Client: What is the target, and where is the site?

Consultant: It is a histidine kinase from an unclassified Methylobacterium, possibly just one domain. The site is helical, with a largely hydrophobic patch and several polar side chains.

Client: These are the sequences, with the nanobody numbered sequentially rather than by an antibody scheme.

Target: MRVALEEGLAALERIIAAAEERRIEQMIRIAVLLAEEQDPSDAQESLRRTERLLKIMQTQRILLIGVHPAPSDTVRTRETSPVAASLSGPATAHAAPL

Starting nanobody: QVQLVESGGGLVQAGGTLKLSCAASGSVDSILRMAWYRQAPGKQRELVASILLNKNTLYADSVKGRFTISKDNAENTLYLRMNSLKPEDTAVYYCKADLRQGGEIREYWGQGTQVTVSS

The two are predicted to dock like this:
């Protein structure tokens, strides 16, 4: 589950990065049209579509991060113990995650 | 909102040099293009030079080789260096910015600076 979620998040990050690159290219195209005193309306609409897709994917990324928050300790209060095997730190393979 | 303030205009003899500045202040999402325009008495406003967000530059044929547009991103200031000035360069020079704000393209203009080239 965690590995598959991390792979899905990494894939989403790559898709977001590609769309951000497309957004910049579209903004450059609009700048050229403005400098040539041509109508930028179609290019601006294409940019809006890219931005809507980015917003959807960024929302998806936020939801995936919310599903996979920083691990919370489900084990116990602690002071020390021997410990009480506190599972803070990197020990994570067990029912005391993290 | 964005404000553009031009400076550096004045009176100069033909063959002289001037450097115009345009300081941009205010909130911007992204600057798509900045440009210099000019308007001589009784004439329509015309494009002089542009600089785009990818830093490419464009010039009117009448000023190529004599004028240089540049931008200082740290100071958010647009420049126009004008060499070999001619009486026909006499005009009010305006700074323009085309920006993307809130998903819309918006244009802003300065109030202009007078350049007068005497024979």
């Amino acid at each position: 589950m965690r590995v598959a979620l991390e792979e899905g998040l990494a894939a989403l990050e790559r898709i977001i990065a590609a769309a951000e690159e497309r957004r910049i290219e579209q903004m450059i195209r609009i700048a050229v049209l403005l400098a040539e005193e041509q109508d930028p309306s179609d290019a601006q609409e294409s940019l809006r579509r890219t931005e809507r897709l980015l917003k959807i994917m960024q929302t998806q990324r936020i939801l995936l991060i919310g599903v996979h928050p920083a691990p919370s300790d489900t084990v116990r209060t602690r002071e020390t113990s021997p410990v009480a095997a506190s599972l803070s730190g990197p020990a994570t393979a067990h029912a005391a995650p993290l | 909102q964005v404000q553009l303030v031009e400076s550096g205009g004045g009176l100069v003899q033909a063959g002289g040099t001037l450097k115009l500045s345009c300081a941009a202040s205010g909130s911007v999402d992204s600057i798509l293009r900045m440009a210099w325009y000019r308007q001589a008495p009784g004439k329509q406003r015309e494009l002089v030079a542009s600089i785009l967000l990818n830093k490419n530059t464009l010039y009117a044929d009448s000023v190529k080789g004599r004028f240089t547009i540049s931008k200082d991103n740290a100071e958010n200031t647009l420049y126009l260096r004008m060499n070999s000035l001619k009486p026909e360069d006499t005009a009010v020079y305006y700074c323009k910015a085309d920006l993307r704000q809130g998903g819309e393209i918006r244009e802003y203009w300065g109030q202009g600076t007078q350049v007068t080239v005497s024979s």

Consultant: All structures and binding outcomes here are computed, not measured.

Client: In the nanobody's CDR1, R33 rests against target L34 and A35. What does R33S do?

Consultant: It brings a large predicted loss against the starting design. No reliable pose emerges. Serine probably cannot replace the long arginine stem that covers those nonpolar residues.

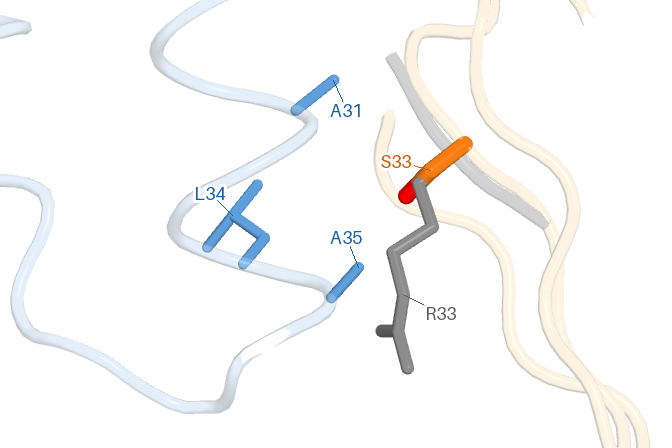
R33S overlaid on the earlier pose near target A31, L34 and A35, with the old side chain gray, the new orange and target residues blue. Each close-up shows one of several predicted models, with close polar atoms joined by dashes; the text goes by what most predictions agree on, which may be fewer bonds.

Client: Its neighbor L32 touches target M27, A31 and L34. How about L32A?

Consultant: That scores far below the starting design, and its placement is uncertain. Trimming leucine to a methyl group likely removes needed hydrophobic contact.

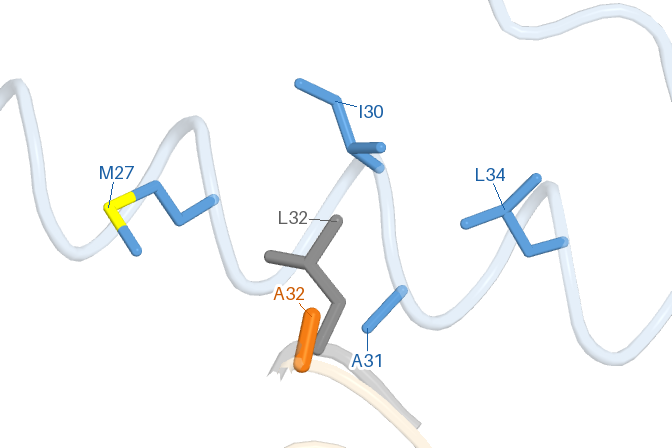
L32A overlaid on the earlier pose near target M27, I30, A31 and L34.

Client: In CDR2, L53 lies against target M27 and I28. What about L53I?

Consultant: It outperforms the start in silico and becomes the best design so far. Isoleucine keeps both partners, while nanobody L32 loses target A31 and nanobody I105 loses target I30. Its branching may fit better, but the contacts don't explain the gain.

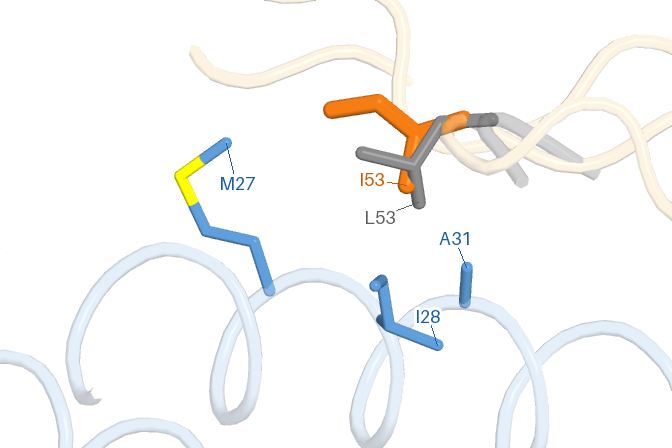
L53I beside target M27, I28 and A31.

Client: With I53 carried forward, take L52M. That leucine sits on target A31 and V32.

Consultant: The calculation strongly disfavors it. Methionine reaches the same residues, but contacts elsewhere rearrange, and the salt bridge from nanobody E104 to target R48 disappears. A longer side chain may disturb a close fit.

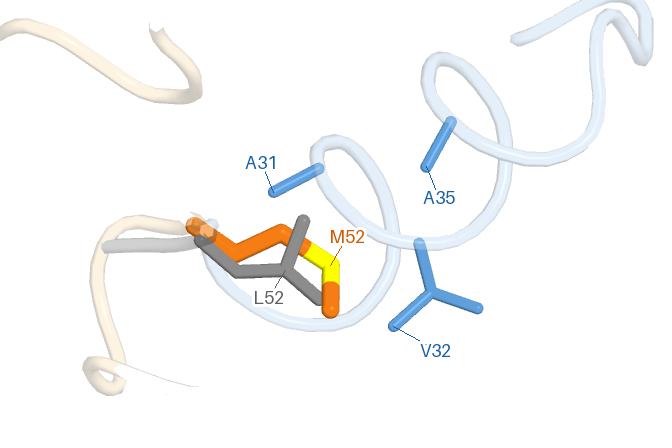
L52M beside target A31, V32 and A35.

Client: In CDR3, the backbone of G103 hydrogen-bonds to target Q44. What happens with G103S?

Consultant: It scores about level with the best design so far, so glycine stays. Serine keeps that bond and adds packing and a backbone hydrogen bond with target R48. Nanobody I105 loses target L34, perhaps offsetting the additions.

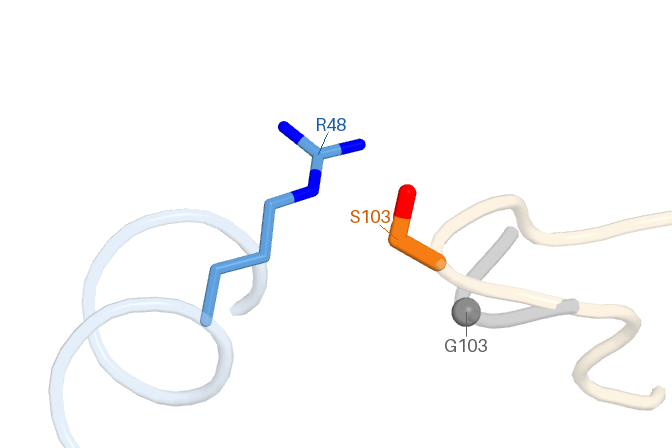
G103S beside target R48.

Client: How does R33V fare, replacing the arginine on target L34 and A35?

Consultant: The predicted loss is large, with no dependable pose. Valine is hydrophobic but short, which suggests that nonpolar character cannot substitute for reach.

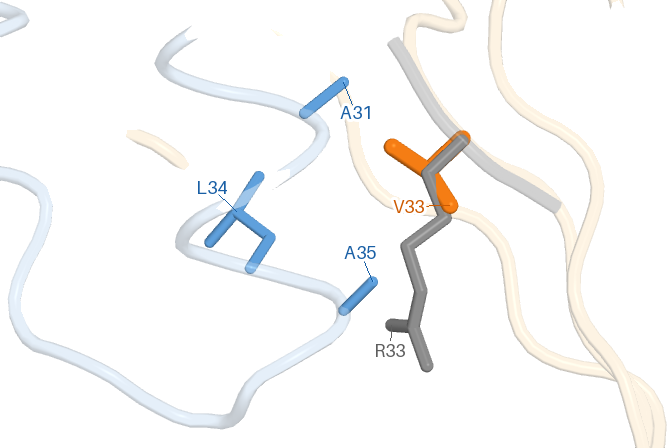
R33V overlaid on the earlier pose near target A31, L34 and A35.

Client: And G103Y, where glycine's backbone bonds to target Q44?

Consultant: The prediction is essentially unchanged, and the change is not kept. Tyrosine lies against target R48 and E51, and the backbone bond goes to R48 instead. This position seems to have room for bulk without profiting from it.

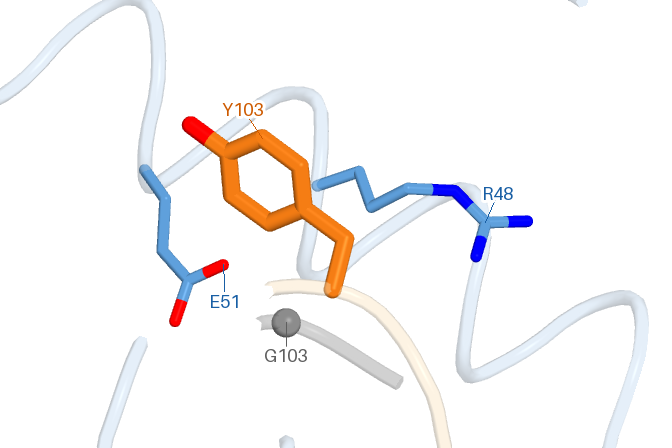
G103Y beside target R48 and E51.

Client: Nanobody L32 now touches target M27 and L34. What does L32T give?

Consultant: It underperforms badly in silico and yields no trustworthy pose. Threonine, like alanine, is smaller and less hydrophobic than leucine, so it probably covers this patch poorly.

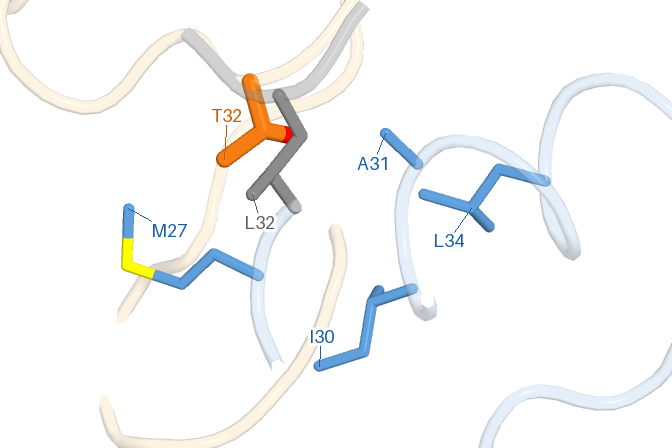
L32T overlaid on the earlier pose near target M27, I30, A31 and L34.

Client: What about L52Y, at the leucine covering target A31 and V32?

Consultant: It scores far below the best design so far. The complex cannot be placed with confidence, but a ring plausibly crowds this spot, as methionine's extra length may.

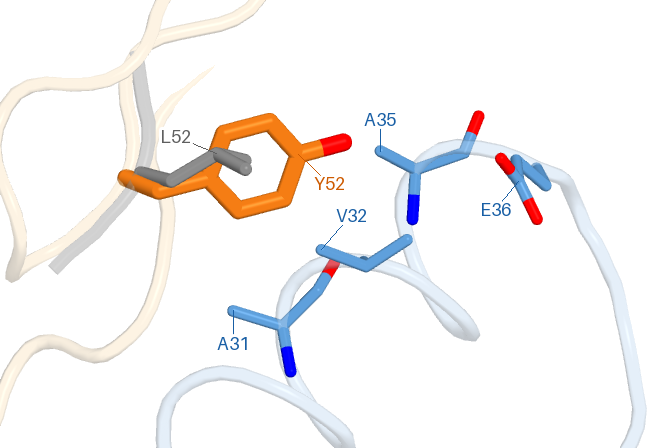
L52Y overlaid on the earlier pose near target A31, V32, A35 and E36.

Client: In CDR3, R100 touches target L47 and forms a salt bridge with E51, while sitting near the target's positive R23. What does R100Y do?

Consultant: It gives a predicted gain and becomes the best design so far. Tyrosine packs against L47 and E51 and hydrogen-bonds to E51, likely retaining a polar link while relieving repulsion from R23. Nanobody G103 adds a backbone bond to target R48 and I105 regains target I30, though L32 loses target L34.

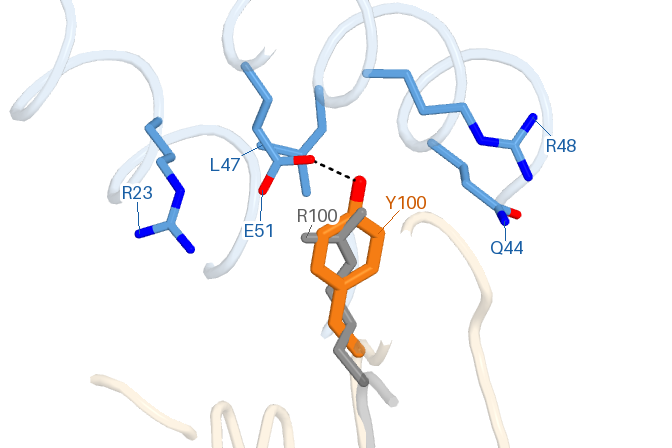
R100Y among target R23, Q44, L47, R48 and E51.

Client: With I53 and Y100 in place, consider S30Q in CDR1. The serine only grazes target M27.

Consultant: The calculation shows no real preference, so serine remains. Glutamine does settle against M27, but this peripheral contact apparently adds little.

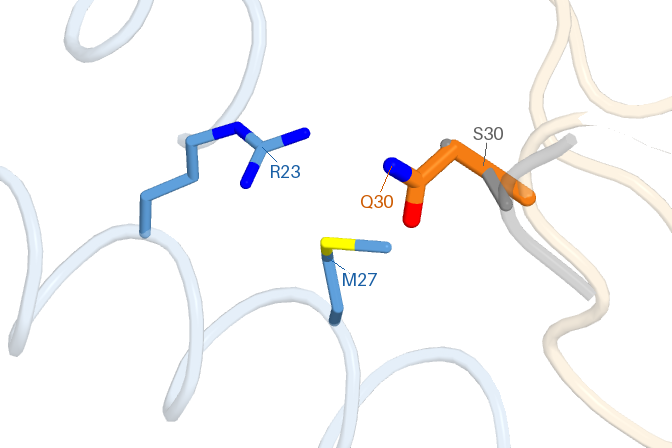
S30Q beside target R23 and M27.

Client: How about R33H, at the arginine lying along target L34 and A35?

Consultant: It is heavily disfavored by the calculation, and no convincing pose appears. Histidine, serine and valine all lack arginine's length and firm positive charge. The contacts point toward length, though charge could also matter.

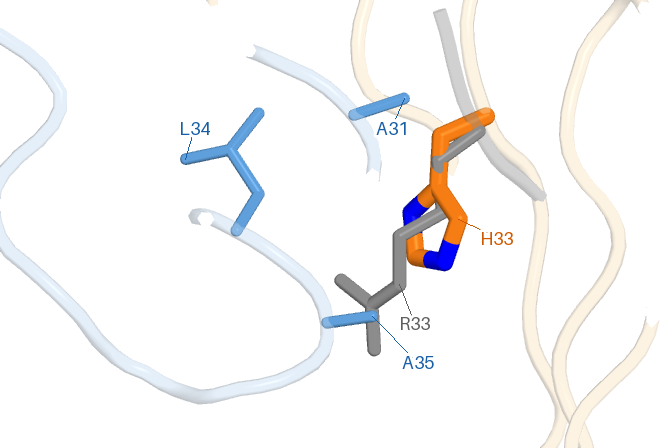
R33H overlaid on the earlier pose near target A31, L34 and A35.

Client: CDR3's I105 nestles among target I30, L34, P40 and Q44. What comes of I105Y?

Consultant: It underperforms the best design so far in silico. The pose moves, and tyrosine gives up L34 and P40 while reaching target R48 and hydrogen-bonding to Q44's backbone. The bond from nanobody G103 to Q44 and the salt bridge from nanobody E104 to R48 both vanish. The ring is probably too bulky for isoleucine's niche.

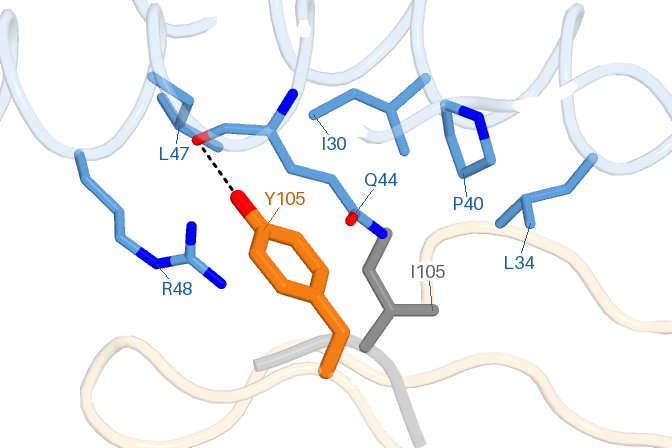
I105Y among target I30, L34, P40, Q44, L47 and R48.

Client: What does L52Y do with Y100 present? The leucine still contacts target A31 and V32.

Consultant: Again there is a large predicted loss. Tyrosine touches both residues, but the nanobody shifts: its Y100 picks up target M27 and its R33 leaves target L34. That is consistent with too little room at position 52.

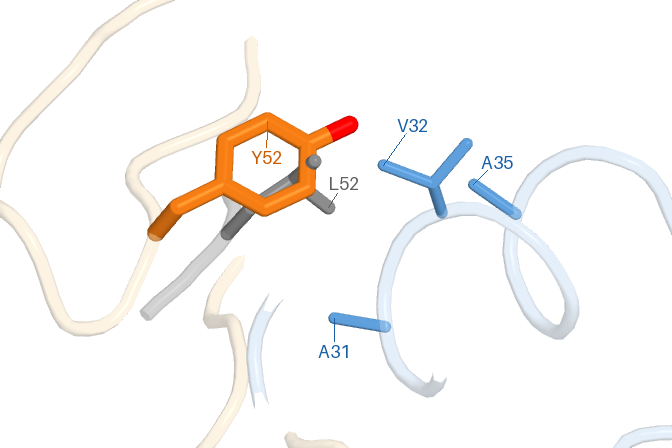
L52Y beside target A31, V32 and A35.

Client: CDR2's N54 leans on target I28. How does N54T compare?

Consultant: It scores below the best design so far. Threonine still meets I28, but in an altered pose where nanobody I53 loses target M27, although nanobody E104 gains a hydrogen bond to target Q44. Branching near the backbone may unsettle the loop.

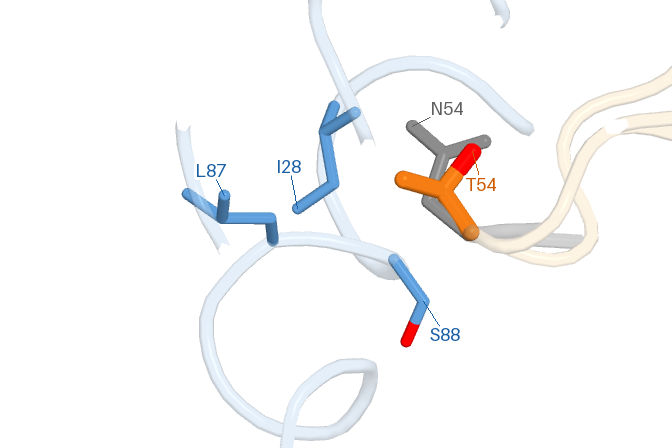
N54T near target I28, L87 and S88, with the old binder overlaid on the new pose.

Client: And D98L in CDR3, where aspartate touches target L34?

Consultant: The calculation disfavors it sharply, leaving the pose unresolved. Leucine looks a natural partner for L34, so that contact doesn't explain the result. Aspartate might help hold the nanobody's loops in shape.

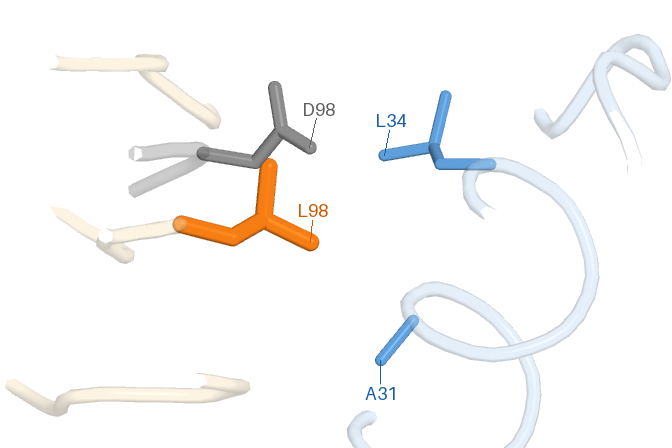
D98L beside target A31 and L34.

Client: Which design is best overall?

Consultant: The one carrying L53I and R100Y. It scores far above the start, with a moderately confident predicted interface.

Final nanobody: QVQLVESGGGLVQAGGTLKLSCAASGSVDSILRMAWYRQAPGKQRELVASILINKNTLYADSVKGRFTISKDNAENTLYLRMNSLKPEDTAVYYCKADLYQGGEIREYWGQGTQVTVSS

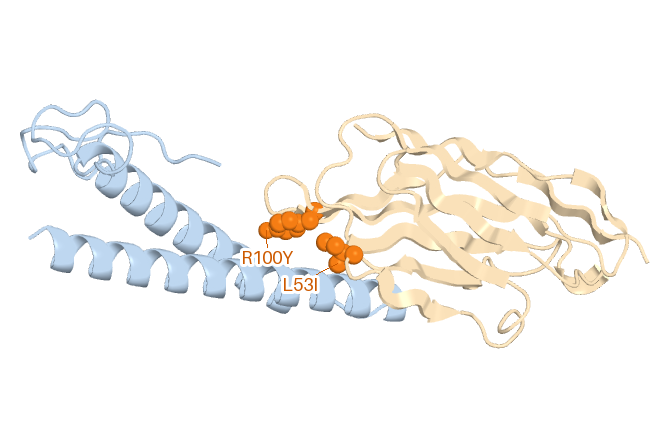
The whole final complex, with the target pale blue, the binder pale orange and side chains that differ from the start as orange spheres.

Client: So what does this target want from a binder?

Consultant: The predictions favor closely fitted aliphatic side chains on its hydrophobic patch: nanobody L32 on target M27, L52 on A31 and V32, I53 on M27 and I28, and I105 among I30, L34, P40 and Q44. They also favor the nanobody's long R33 across target L34 and A35, with its N54 and D98 retained.

On the polar side, they prefer a neutral, hydrogen-bonding tyrosine at nanobody position 100 to an arginine near target R23. Nanobody G103's backbone and E104's charge engage target R48, while positions 30 and 103 tolerate the larger residues tried without benefit. The calculations argue against shortening nanobody residues 32 or 33, enlarging 52 or 105, putting threonine at 54, or replacing the aspartate at 98 with leucine.